Q: The target is an S-protein homolog from rosids: MTTRSLWFLTMFLLVLSRCEGWMFPKTQTVNVTNVLGLDLTVHCKSKDDDLGVKLLHHNGYFTFRFKPNFVDNTLFYCSFAWKNNFHWFDIYSVQRDDDKCDDNYCSWIVQPLGPCMWNKDKKIFNDCFPWNKA

The starting binder is an antibody Fv: VH: QVQLQQPGTDLVKPGASVKLSCKASGYTFTDYTIHWVKQRPGQGLEWIGNIFPHNSLSNQNEKFKNKATLTVDKSSSTAYMHLSSLTSEDSAVYYCAIEQGDTDYWGQGTTLTVSS VL: DIVMTQSQKFMSTSVGDRVSVTCKASQNIDEAVAWYQQKPGQSPKALIYSADNRASGVPDRFTGSGSGTDFTLTISDVQSEDLTEYFCEQLYTLHATFGGGTKLEIK

Co-folded model of the target and the binder:
Amino acid sequence: MTTRSLWFLTMFLLVLSRCEGWMFPKTQTVNVTNVLGLDLTVHCKSKDDDLGVKLLHHNGYFTFRFKPNFVDNTLFYCSFAWKNNFHWFDIYSVQRDDDKCDDNYCSWIVQPLGPCMWNKDKKIFNDCFPWNKA
Amino acid sequence: QVQLQQPGTDLVKPGASVKLSCKASGYTFTDYTIHWVKQRPGQGLEWIGNIFPHNSLSNQNEKFKNKATLTVDKSSSTAYMHLSSLTSEDSAVYYCAIEQGDTDYWGQGTTLTVSS
Amino acid sequence: DIVMTQSQKFMSTSVGDRVSVTCKASQNIDEAVAWYQQKPGQSPKALIYSADNRASGVPDRFTGSGSGTDFTLTISDVQSEDLTEYFCEQLYTLHATFGGGTKLEIK
Repeated sequence: MTTRSLWFLTMFLLVLSRCEGWMFPKTQTVNVTNVLGLDLTVHCKSKDDDLGVKLLHHNGYFTFRFKPNFVDNTLFYCSFAWKNNFHWFDIYSVQRDDDKCDDNYCSWIVQPLGPCMWNKDKKIFNDCFPWNKA
Repeated sequence: QVQLQQPGTDLVKPGASVKLSCKASGYTFTDYTIHWVKQRPGQGLEWIGNIFPHNSLSNQNEKFKNKATLTVDKSSSTAYMHLSSLTSEDSAVYYCAIEQGDTDYWGQGTTLTVSS
Repeated sequence: DIVMTQSQKFMSTSVGDRVSVTCKASQNIDEAVAWYQQKPGQSPKALIYSADNRASGVPDRFTGSGSGTDFTLTISDVQSEDLTEYFCEQLYTLHATFGGGTKLEIK
């Protein structure tokens, strides 16, 4: 192997290692906790996955994990139902959430006016969103 | 069979700190949020905060932001509340509680006395 | 913060009577109200959640009603063991708040 060939291989490997984080995104975890004071039915889906129906008692939670796809802009959308209420919300969106989750852990609480995400900088659930419009 | 065990009493001096415990049994510890409630004689119930044992995130009443720190130890199924810079205003009964389905479970409360 | 007001600190009643304990929220909280009973020297116990749902093991004589800002706990056929203290709690926000309490007394 020539000195020039080794130098090109070394430079190629260095370029690949710098791109690894961009091309191979880290697993995200989404946690959803019911703080409504009553039973909540949640059903989340993405383009490729149906996570099934979850019944969450008050303070109950569920989690799911995935690797985001930045080309297709990974989206998980969910229905939320309790008593006479029915709402939709995009619980994970690459565009909105890529840099907001705390160490790839996106924590949400479900309140009557909408869900709130854990704010990693302020250490409180104050990133609140209205339900999607019908 | 769900139980939340709290020490019955604790006596501390002003300016000190105390760590109150709440040991859970009879259920899966990480499945339910633990609430902490303060009750002074004649003043009713006051929510201090809660902690989600599954991810150790906590939320607190602003009034207690610099007074109370909530933690959990999953290995011992125990929740803790650390109270700092104690004054006579902190003398109270402190409860831990969970809600499971359509029922609740409360500890028997720890009576904290702050006295010189 | 959402303030929960129980305007009556004390209420007099007799065994066998019907009594209503009221609670008013400072804003609309839908049905996100719980009611608790506390006997002297004991921890609180949930009676009603979601404004009108009876907790497990709670006698039928306890009923809850209301929506929005005005909530009521009604005790029909009052028993001697019911002559104790009752609190409302809002669960509409993460920062839960309690009412000041209402003590039911004889007479």

How does it sit on the target?

A: Every structure and binding change here is computed, not measured. H: and L: mark the binder's heavy and light chains, each numbered sequentially. In CDR-H2, H:F52 lies against target T33, I109 and F125, with H:L57 against target W118 and F125. In CDR-L3, L:Y92 meets target P112, and L:L94 meets target V35 and I109.

Q: What is your best estimate: does H:S58->K strengthen, weaken or preserve binding?

A: It weakens it greatly, by this estimate. This CDR-H2 serine only grazes target W118, yet lysine leaves the binder without a reliable placement. The contacts don't explain why.

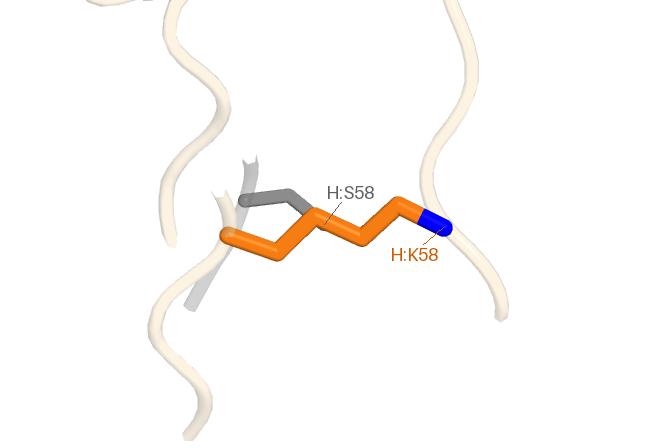
H:S58->K, old side chain gray and new orange, with no target residue (blue in other close-ups) near enough to draw. The close-ups each come from a single predicted structure, whose polar contacts are dashed; the text goes by what most predictions agree on, which may be fewer bonds.

Q: Say whether H:N55->Y raises binding.

A: It doesn't; predicted binding falls sharply. The CDR-H2 asparagine rests against target Y105. With tyrosine no convincing complex emerges, perhaps because the ring is too bulky.

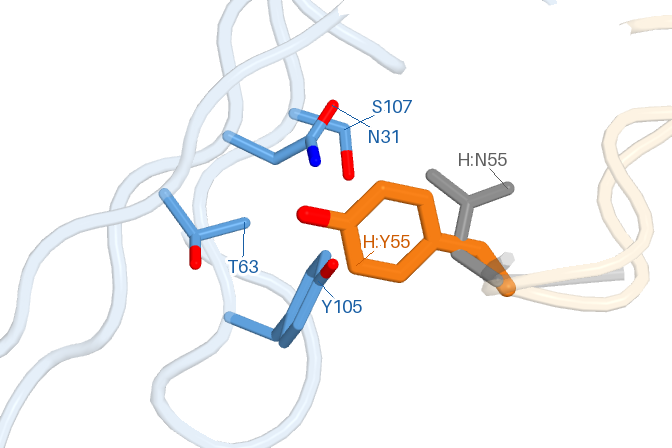
H:N55->Y, overlaid on the earlier pose beside target N31, T63, Y105 and S107.

Q: Is L:Y92->D affinity-enhancing, affinity-reducing or neutral?

A: Strongly affinity-reducing, the model predicts. Aspartate puts a small charged group in place of the ring covering target P112, and the binder's position becomes uncertain.

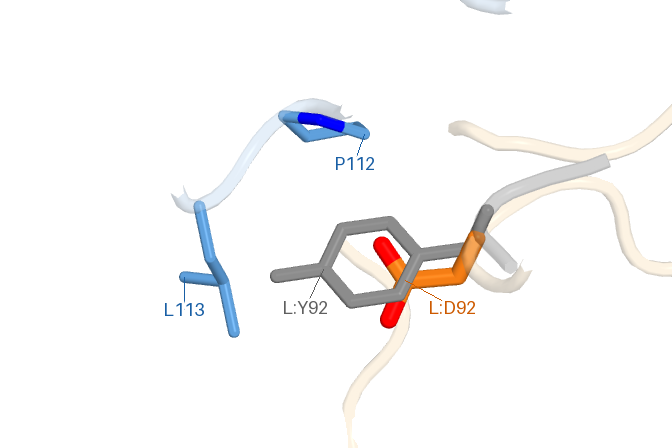
L:Y92->D, overlaid on the earlier pose beside target P112 and L113.

Q: Would you tag H:S58->V better, worse or a tie?

A: Far worse, as modelled. Valine, like lysine, yields no dependable pose. Since serine hardly reaches target W118, its small polar side chain may matter more for the loop's own shape.

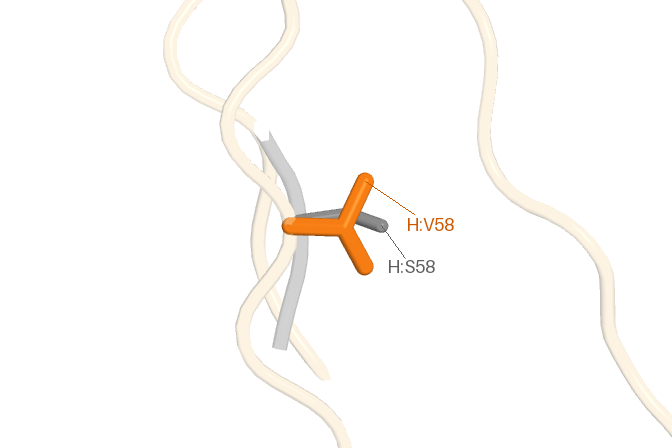
H:S58->V, overlaid on the earlier pose, with no target residue close enough to show.

Q: True or false: H:H54->M strengthens binding.

A: False; computed binding gets much weaker. This CDR-H2 histidine hydrogen-bonds to target N31 and leans on target Y61. Methionine lacks its ring and polar nitrogens, which may be why no clear binding arrangement appears. The starting design remains the running best.

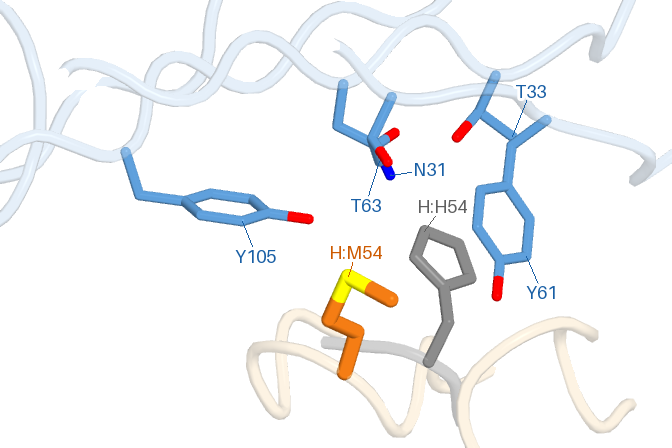
H:H54->M near target N31, T33, Y61, T63 and Y105.

Q: Do you estimate that L:D30->E strengthens, weakens or preserves binding?

A: Strengthens, by this estimate, and it becomes the running best. The CDR-L1 aspartate has no lasting target contact, whereas glutamate hydrogen-bonds to target W82 and N85. One extra methylene apparently brings the same charge within reach. L:A32 also settles against target G37 and L38, and L:L91 gains a backbone hydrogen bond with target G37, although L:D52 loses its salt bridge to target K83.

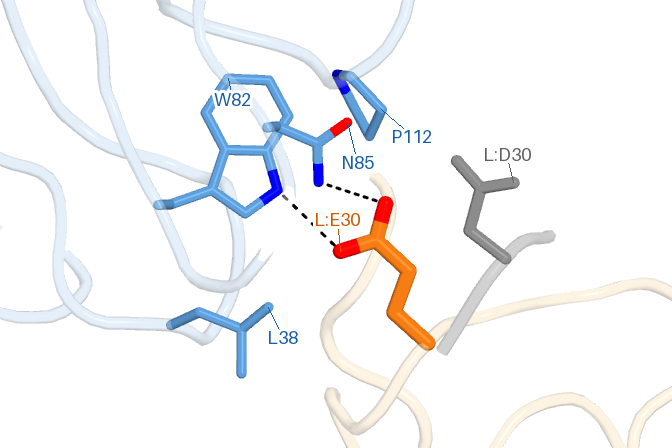
L:D30->E near target L38, W82, N85 and P112.

Q: Does L:Y92->R raise binding from there?

A: It doesn't; it lowers predicted binding steeply and leaves no trustworthy pose. Both charges now fare badly here, suggesting that target P112 prefers an aromatic face.

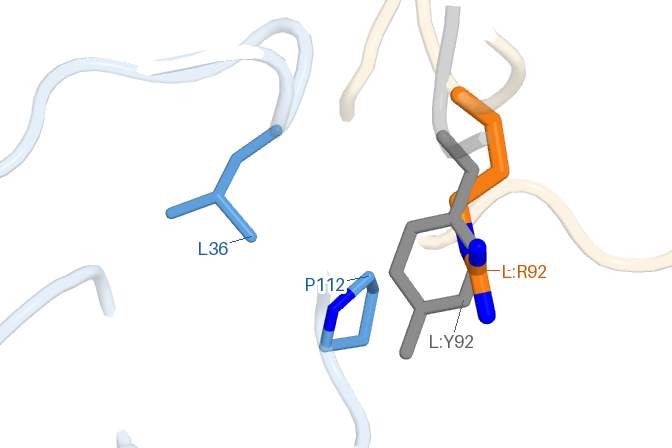
L:Y92->R near target L36 and P112.

Q: How would you classify the effect of H:F52->R on affinity?

A: Affinity-reducing, in the prediction. Phenylalanine fits against target T33, I109 and F125, while arginine merely brushes them and target V35. A charged group seems ill-suited to this largely hydrophobic patch. The hydrogen bonds from L:E30 to target N85 and from L:L91 to target G37 also disappear.

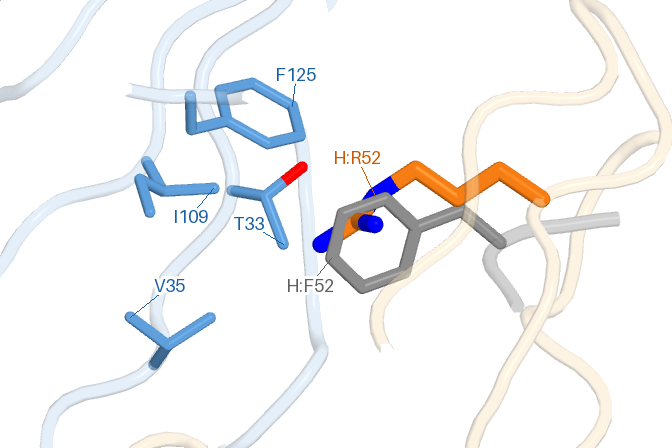
H:F52->R near target T33, V35, I109 and F125.

Q: Better, worse or tie for the L:T93->G variant?

A: Far better, as computed, so this swap joins L:E30 in the running best. Threonine makes no steady contact from this CDR-L3 position, but glycine forms a backbone-to-backbone hydrogen bond with target V35. Neighbouring L:L94 adds a backbone hydrogen bond to target Q111. Removing the side chain probably lets the loop settle more closely.

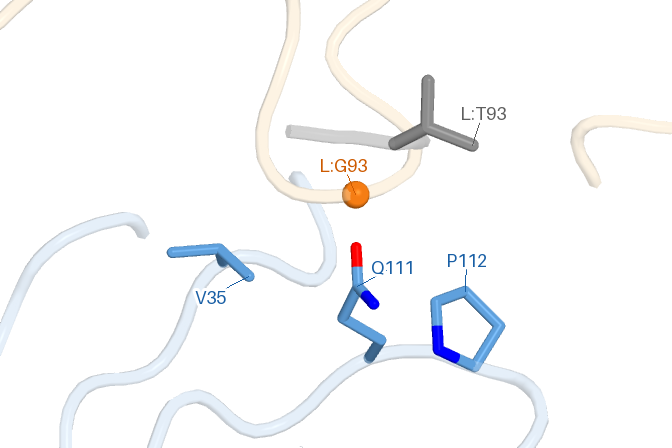
L:T93->G near target V35, Q111 and P112.

Q: True or false: L:E30->D strengthens binding.

A: False; modelled binding gets weaker, so glutamate stays. Aspartate gives up the hydrogen bonds to target W82 and N85 and the contact with target L38, supporting the idea that reach matters. Farther away, H:F52 loses target I109 and F125, and H:N59 also loses target F125.

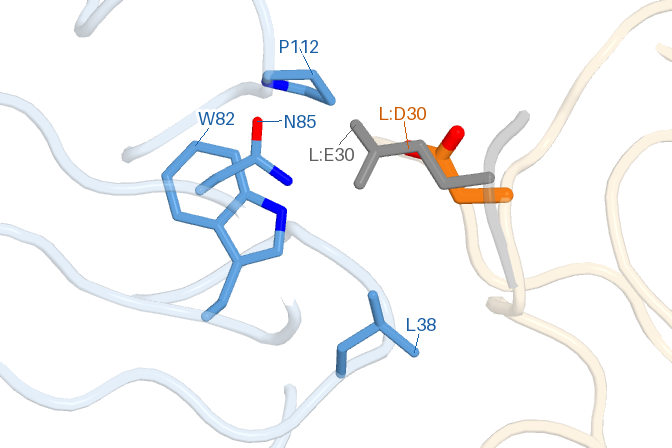
L:E30->D near target L38, W82, N85 and P112.

Q: What is your estimate for H:N55->Q: stronger, weaker or unchanged?

A: Stronger, by this estimate, and the running best takes it on. Glutamine keeps asparagine's contact with target Y105, rests against target N31, and hydrogen-bonds to target N31 and S107. Given tyrosine's result, the site seems to suit a slightly longer, flexible amide rather than bulk in general.

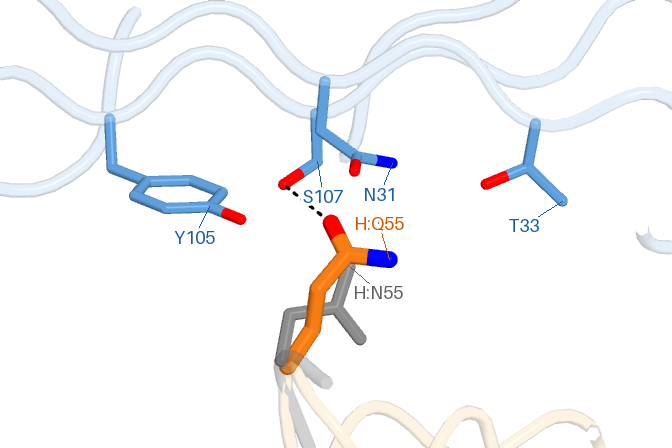
H:N55->Q near target N31, T33, Y105 and S107.

Q: Say whether L:L94->E raises binding.

A: It doesn't; expected binding drops a long way. In the running best, leucine touches target I109 and F125 and makes the backbone hydrogen bond to target Q111. Glutamate keeps only target I109, and burying its charge there is probably costly. H:H54 also shifts its hydrogen bond from target N31 to Y105, and H:N59 loses target F125.

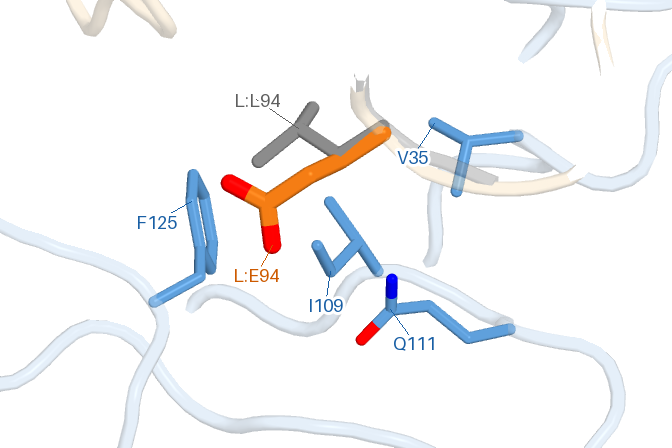
L:L94->E near target V35, I109, Q111 and F125.

Q: Classify L:Y92->W as affinity-enhancing, affinity-reducing or neutral.

A: About neutral, by prediction, so tyrosine stays. Tryptophan preserves the contact with target P112, consistent with an aromatic preference, and also reaches target W82. Elsewhere, H:E99 picks up a hydrogen bond to target H58, while L:E30 loses touch with target L38. These changes may roughly cancel.

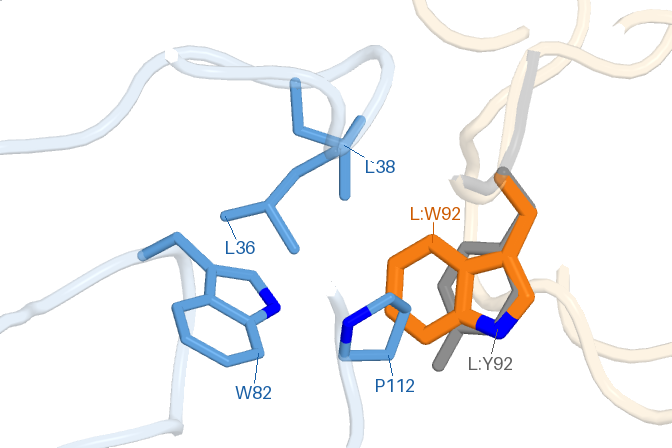
L:Y92->W near target L36, L38, W82 and P112.

Q: Which tag fits L:G93->F: better, worse or tie?

A: Worse, by a wide computed margin. Phenylalanine retains the backbone bond with target V35 and adds contact with target Q111. H:D31 gains a hydrogen bond to target Y61, and L:D52 regains its salt bridge to target K83. However, H:F52 loses target I109 and F125, and H:H54 loses its bond to target N31. Bulk here may shift the binder, sacrificing heavy-chain contacts worth more than the new ones.

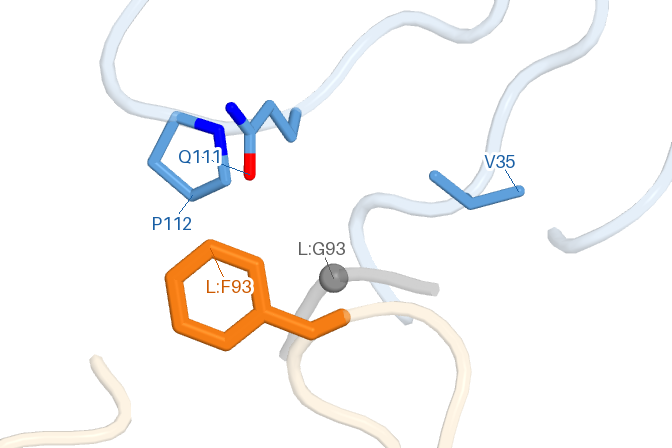
L:G93->F near target V35, Q111 and P112.

Q: Which design is best overall?

A: The one carrying L:D30->E + L:T93->G + H:N55->Q, which has a confidently modelled interface and is predicted to bind far better than the start: VH: QVQLQQPGTDLVKPGASVKLSCKASGYTFTDYTIHWVKQRPGQGLEWIGNIFPHQSLSNQNEKFKNKATLTVDKSSSTAYMHLSSLTSEDSAVYYCAIEQGDTDYWGQGTTLTVSS VL: DIVMTQSQKFMSTSVGDRVSVTCKASQNIEEAVAWYQQKPGQSPKALIYSADNRASGVPDRFTGSGSGTDFTLTISDVQSEDLTEYFCEQLYGLHATFGGGTKLEIK

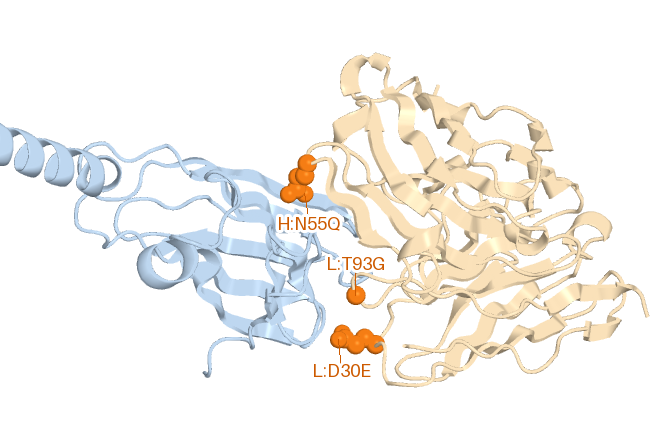
The whole final complex, target pale blue and binder pale orange, with side chains that differ from the start as orange spheres.

Q: What does this target want from a binder?

A: The predictions favor hydrophobic side chains at H:F52 and L:L94 against target I109 and F125, and an aromatic ring, tyrosine or tryptophan, at L:Y92 against target P112. Around these they favor polar groups that reach their partners: H:H54 for target N31, H:Q55 for target N31 and S107, and L:E30 for target W82 and N85. Small residues fare best at H:S58 and at L:G93, whose backbone pairs with target V35.

They argue against putting charge on the hydrophobic contacts, replacing H:H54 with methionine, shortening L:E30, enlarging H:S58, or placing large rings at H:Q55 or L:G93.